The target was YlqC, a KH domain RNA binding protein from Cyanophyceae.

Target sequence: MKSATPDYAGLIRFLVQPFLETPDALRVDCEVLANGSRIWIRMAFEGTDKGRVFGRGGRNVQAIRSAIEGVAASVGQTVSLDIYGSGQNRDNDEDRPPRTTRSSPRPDAPKRPTKN

Starting antibody Fv, numbered sequentially along each chain: VH: DVQLQESGPSLVKPSQTLSLTCSVTGDSISNQAWSWIRKFPGNRLEYMGFVLGDELAVYNPSLKSRISITRDTSKNQYYLDLNSVTTEDTATYYCANLILEYWGQGTLVTVSA VL: DIVLTQSPATLSVTPGNSVSLSCRASQSISNTLHWYQQKSHESPRLLIKYASIRASGIPSRFSGSGSGTDFTLSINSVETEDFGMYFCQQLYEKPVTFGGGTKLEIK

Predicted structure:
Amino acid sequence: MKSATPDYAGLIRFLVQPFLETPDALRVDCEVLANGSRIWIRMAFEGTDKGRVFGRGGRNVQAIRSAIEGVAASVGQTVSLDIYGSGQNRDNDEDRPPRTTRSSPRPDAPKRPTKN
Amino acid sequence: DVQLQESGPSLVKPSQTLSLTCSVTGDSISNQAWSWIRKFPGNRLEYMGFVLGDELAVYNPSLKSRISITRDTSKNQYYLDLNSVTTEDTATYYCANLILEYWGQGTLVTVSA
Amino acid sequence: DIVLTQSPATLSVTPGNSVSLSCRASQSISNTLHWYQQKSHESPRLLIKYASIRASGIPSRFSGSGSGTDFTLSINSVETEDFGMYFCQQLYEKPVTFGGGTKLEIK
């Protein structure tokens, strides 16, 4: 227990909960990496709160990141904040509609076979 | 360096609105959350609230509907309005960032008939 | 609301001696307790953040310890510029609250 680490999860809850219509859905998880020098923070909230948490042009979330990064820098740490809201955790693009081209149906043009 | 400076009247009559301005230099007010704090006679400190981002504000419940904290990014200023003041609102008022690392010099406001 | 109780209310000390100031929280606040110094006619100055981390530019004679509910600010070998008010403050839960202060004065 040589050096204290700021309570980043607490700070995030303090900053974010006022924006939420569903504050009890807020989850914050912190993972300590690189022997304590890097902090990975993940937060999730009810999807209907996404607009309030991010703000216009991301201004609210930018202010939140800047505050947390400032605290981390003051103790020689770096932080990464990942935000998962509104079921936005869909990194897979498979549900994009297929390109129905009007110009050139693919008669013999290969529909993109999904291999490699 | 970030610097904060309070401005506004030093004397307000009971039932009026106390209005103060905090001017910020050395950083954009869009980059942080910004607070108002007051110190009463007798050295008691009270955190009044903060404003952040798109003017989302969080207030101390003890001030209820009397308080408003707003900002104007084009002037790099943020504001305190405290309605319906009484002599119990006499205090030195400070602006500061959210984590209270940077403070203004403070301005004494007296509420007196 | 989280109440922070500082003791003693006043502490008289001869320069060169060491002192400890207490801050007790009415519930656990993790390590989210910050210490401030305020001298006459000045704004508060951050000394210690998160219970034990000295703020930039703060002399090493200042140190902080504790977690949960019991916190201590220590000043080793008090210097004349150290006299003034000391406040603790929590940023763990709304509303943000301060302790009532300890006045450090010359004996």

All structures and binding effects described here were predicted by computation rather than measured.

## VL T32A and Y50L

The first mutant combined VL T32A and Y50L. VL T32 had only grazed target D7, while VL Y50 had rested against target P6, D7 and V71. The result was a large predicted loss, and no reliable binding arrangement emerged. Removing the broad aromatic ring was a plausible cause, although the two swaps could not be separated.

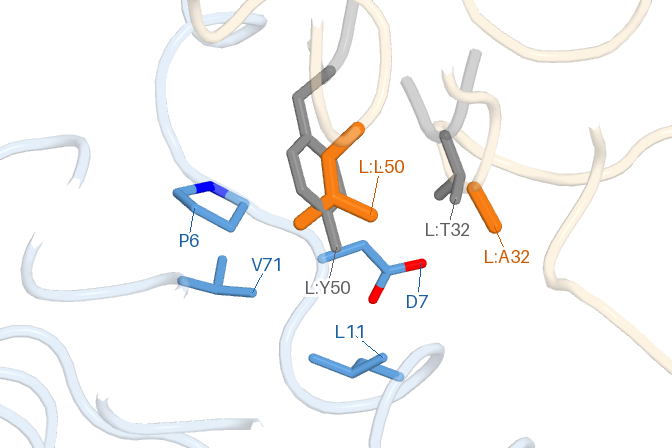
VL T32A and Y50L, with old side chains in gray, new ones in orange, and target P6, D7, L11 and V71 in blue. Throughout, dashed lines are the polar contacts of just the one model drawn; a bond that most other predictions lack is treated as absent in the text.

## VL E93M

VL E93M replaced a CDR-L3 glutamate that brushed target F14. Computed binding held level, and the parent sequence was kept. Methionine made equally little contact with target F14, suggesting that the position was too peripheral to reward hydrophobicity.

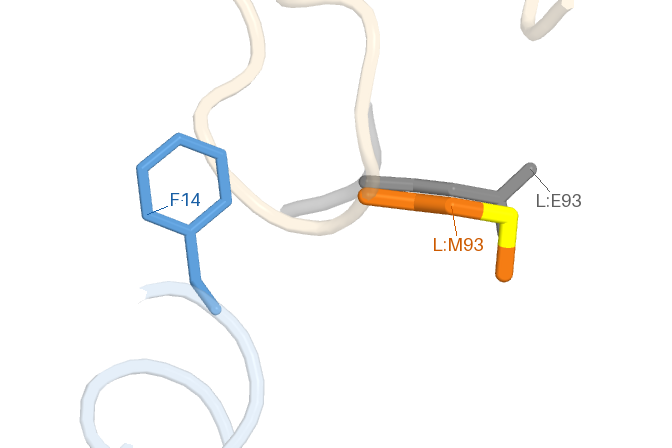
VL E93M beside target F14.

## VL Y50W and L91R

VL Y50W enlarged the ring lying against target P6, D7 and V71, while VL L91R replaced a leucine touching target F14. Computed binding went down, and both swaps were dropped. The new residues kept the same partners, so the contacts did not explain the loss. Tryptophan's bulk or a charge beside nonpolar target F14 may have been responsible.

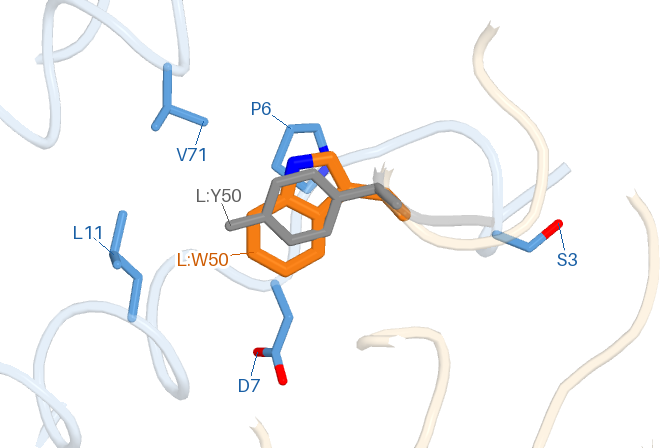
VL Y50W among target S3, P6, D7, L11 and V71.

## VH S30V and VL N31L

This mutant paired VH S30V, at the fringe of target R59 and A63, with VL N31L, at an asparagine hydrogen-bonded to the backbone of target T5. A large predicted loss ruled it out. The valine remained peripheral and the new leucine found no lasting partner, although VH L98 gained contact with target F14. The missing hydrogen bond seemed the likelier cause, but neither swap was tested alone.

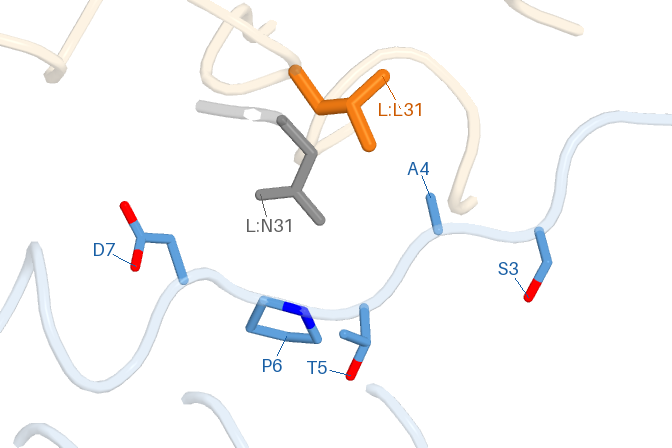
VL N31L beside target residues S3 through D7.

## VH F50I

VH F50I removed a CDR-H2 ring that leaned on target F14. Predicted binding was essentially unchanged, so the parent sequence stayed. Isoleucine merely skimmed target L15, which suggested that this particular aromatic contact contributed little.

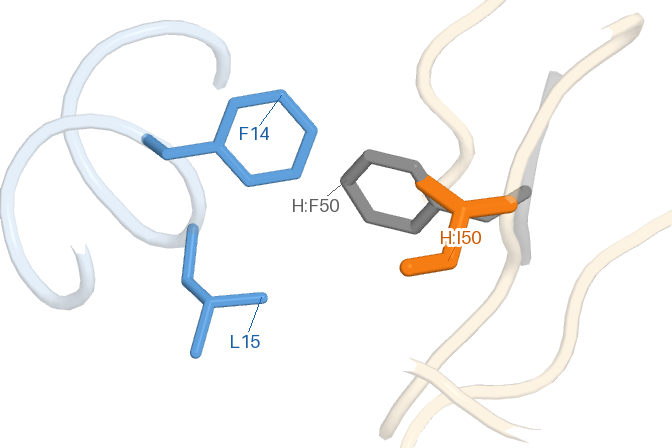
VH F50I near target F14 and L15.

## VH N31I and L98V

VH N31I changed a residue in faint contact with target Q62, A63 and S66, and VH L98V shortened one touching target L15. There was no clear predicted gain or loss, and neither swap was retained. Isoleucine settled against target Q62 and valine still reached target L15. VH I99 also met target L11, and VL T32 hydrogen-bonded to target D7, but these added contacts brought no evident advantage.

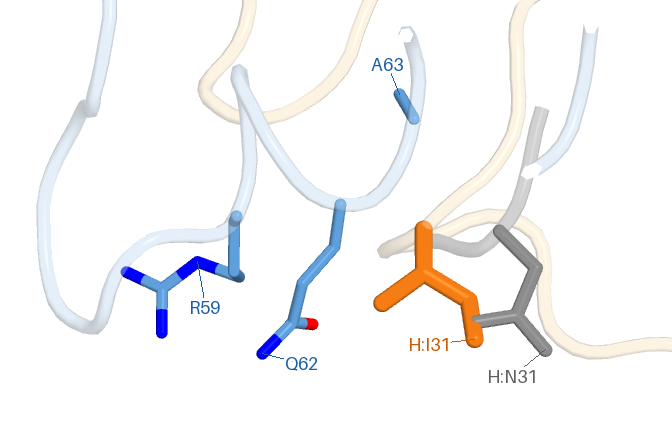
VH N31I near target R59, Q62 and A63, with the old binder superimposed on the new pose.

## VL Y50A

VL Y50A cut the tyrosine spanning target P6, D7 and V71 back to a methyl group. Computed binding went down sharply, and the swap was rejected. The antibody could no longer be placed with confidence. As a single change, this implicated the tyrosine directly, probably as a broad packing surface for the target's proline and valine.

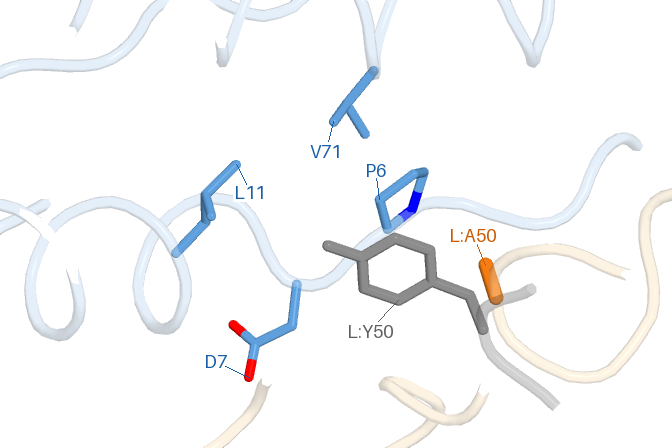
VL Y50A with target P6, D7, L11 and V71.

## VL Y50D

VL Y50D put a short acid in place of the same ring, beside target P6, D7 and V71. The predicted loss was large, and tyrosine stayed. The modelled complex was again uncertain. Repulsion from target D7 was possible, but the alanine mutant suggested that losing the ring was sufficient.

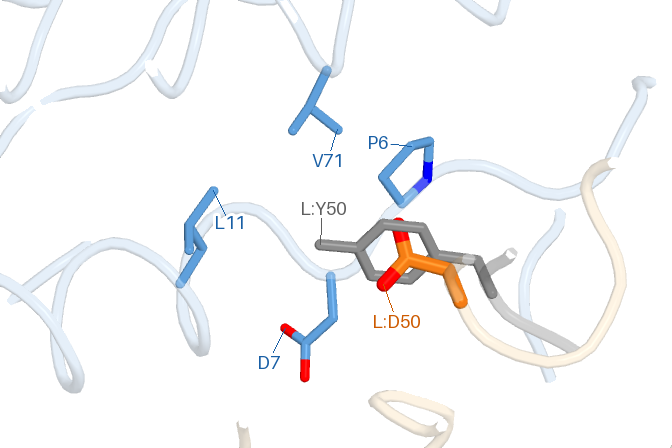
VL Y50D with target P6, D7, L11 and V71.

## VH L52I and A57S

In CDR-H2, VH L52I reshaped a side chain touching target F19 and A63, while VH A57S altered one with no persistent partner. Computed binding went up, and both swaps entered the parent sequence.

Isoleucine kept the leucine's partners, and serine made no stable contact. Elsewhere, VH L56 reached target P18, VH L98 met target F14, and VL K94 hydrogen-bonded to the backbone of target F14. The pair may have let the surrounding loops seat more closely, although neither swap could be credited individually.

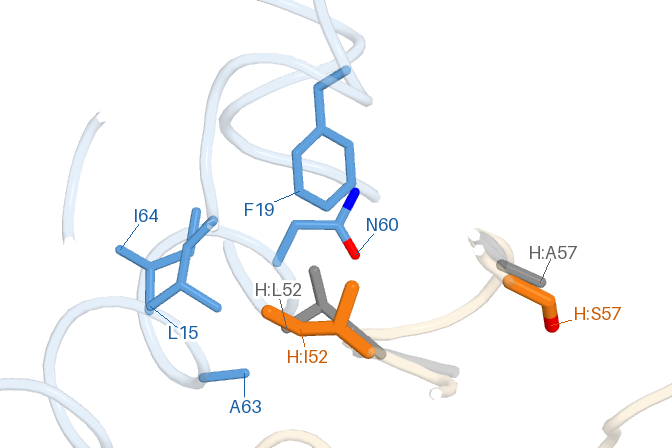
VH L52I and A57S with target L15, F19, N60, A63 and I64.

## VL K94F

VL K94F replaced the lysine that lay along target F14 and P18 and bonded to the F14 backbone. A predicted loss followed, so lysine was retained. Phenylalanine touched only target F14. VH V58 gained target F19, but VH L56 lost target P18 and VL Y50 lost target D7. Lysine probably fitted better because it offered both a nonpolar stem and a hydrogen-bonding tip.

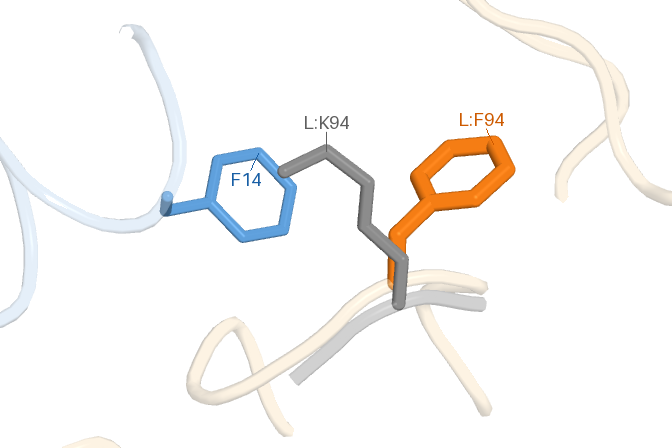
VL K94F beside target F14, with the old binder superimposed on the new pose.

## VH Q32G

VH Q32G removed a CDR-H1 side chain from a residue that scarcely reached target A63. This mutant gave a predicted gain and became the parent sequence.

The glycine's backbone hydrogen-bonded to the backbone of target A63 and to target S66. VH N31 also settled against target S66, and VL K49 added packing and a backbone hydrogen bond at target S74. Contacts of VH L98 with target F14 and VL Y50 with target D7 were lost. Glycine's small size or flexibility probably let the loop approach the target helix more closely.

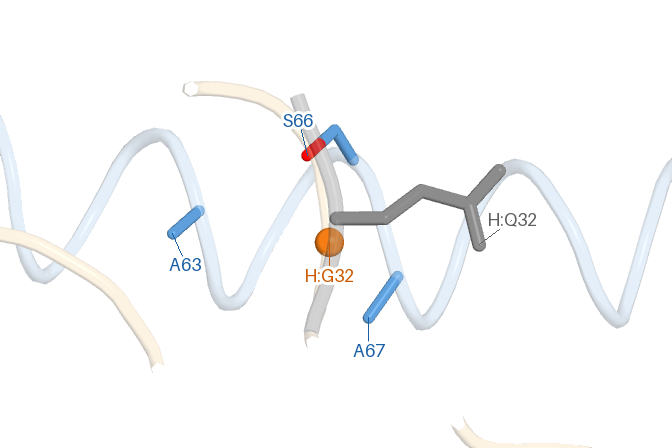
VH Q32G near target A63, S66 and A67, with the old binder superimposed on the new pose.

## VH D54H

VH D54H exchanged an aspartate that lay against target R59, formed a salt bridge with it, and bonded through its own backbone to target N60. Computed binding hardly moved, leaving the parent sequence in place. Histidine preserved the packing and backbone bond and hydrogen-bonded to target R59, while VL Y50 and I53 picked up target D7 and T5, respectively. Together these contacts may have offset the lost salt bridge.

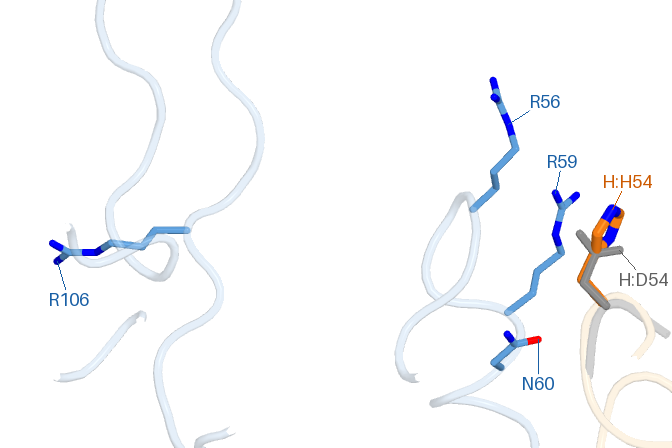
VH D54H with target R56, R59, N60 and R106.

## VH I52F

VH I52F introduced a ring where isoleucine touched target F19 and A63. The mutant was discarded after a large predicted loss. Phenylalanine kept both partners and added target L15 and I64. VL Y50 regained target D7, but VL K49 lost its packing and backbone bond at target S74. The extra bulk may have disturbed the fit across the interface despite making more local contacts.

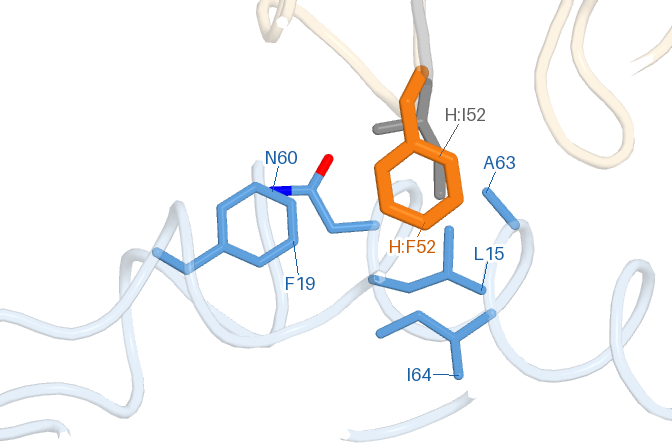
VH I52F among target L15, F19, N60, A63 and I64.

## VH L98Y and VL N31G

VH L98Y enlarged a CDR-H3 residue touching target L15, and VL N31G removed the asparagine bonded to the backbone of target T5 and D7. Computed binding went down steeply, and neither swap was kept.

The antibody shifted, with tyrosine meeting target L11, A67 and V71 and bonding to the A67 backbone. Glycine held no stable contact, and VL S30 lost its hydrogen bond to target D7. Either swap could have been responsible, though both mutants lacking VL N31 had now suffered large predicted losses.

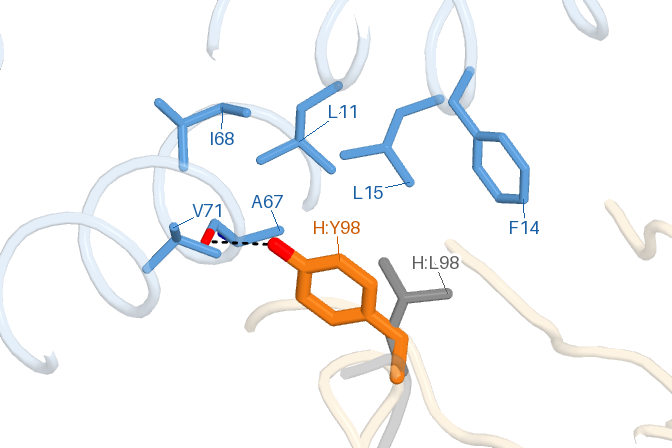
VH L98Y among target L11, F14, L15, A67, I68 and V71.

## VL V96L

VL V96L lengthened a CDR-L3 side chain resting on target F14. The outcome was a predicted loss, and valine stayed. Leucine touched the same residue, so the contacts offered no explanation, though a poorer steric fit was possible.

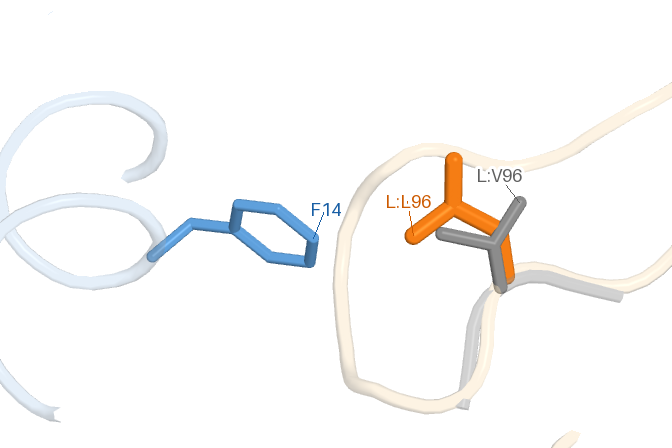
VL V96L beside target F14.

## What the predictions favored

The best design carried VH Q32G, L52I and A57S with VL unchanged. It showed a large predicted gain over the start and a confidently modelled interface.

Final sequence: VH: DVQLQESGPSLVKPSQTLSLTCSVTGDSISNGAWSWIRKFPGNRLEYMGFVIGDELSVYNPSLKSRISITRDTSKNQYYLDLNSVTTEDTATYYCANLILEYWGQGTLVTVSA VL: DIVLTQSPATLSVTPGNSVSLSCRASQSISNTLHWYQQKSHESPRLLIKYASIRASGIPSRFSGSGSGTDFTLSINSVETEDFGMYFCQQLYEKPVTFGGGTKLEIK

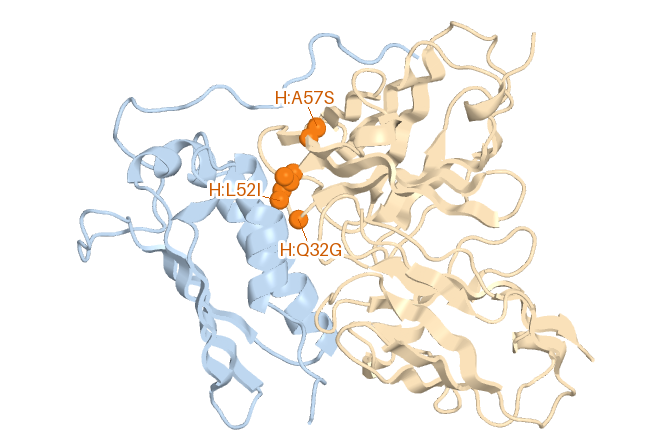
The final complex, with the target in pale blue, the binder in pale orange, and side chains that differ from the start as orange spheres.

The predictions favored tyrosine at VL 50 against target P6 and V71, glycine at VH 32 beside target A63 and S66, and a compact hydrophobe at VH 52 against target F19 and A63, best seen as isoleucine together with VH S57. Around target F14, they preferred lysine at VL 94 and valine at VL 96. Asparagine at VL 31 appeared valuable for bonding to the backbone of target T5 and D7, although that evidence came only from paired swaps.

VH F50I, VH D54H and VL E93M were tolerated without benefit. The changes to avoid were removing the VL Y50 ring, giving up hydrogen bonds to the target's backbone, and adding bulk at VH 52 or VL 96. Overall, predicted binding to YlqC seemed to reward a close fit and backbone hydrogen bonds more than larger hydrophobic side chains.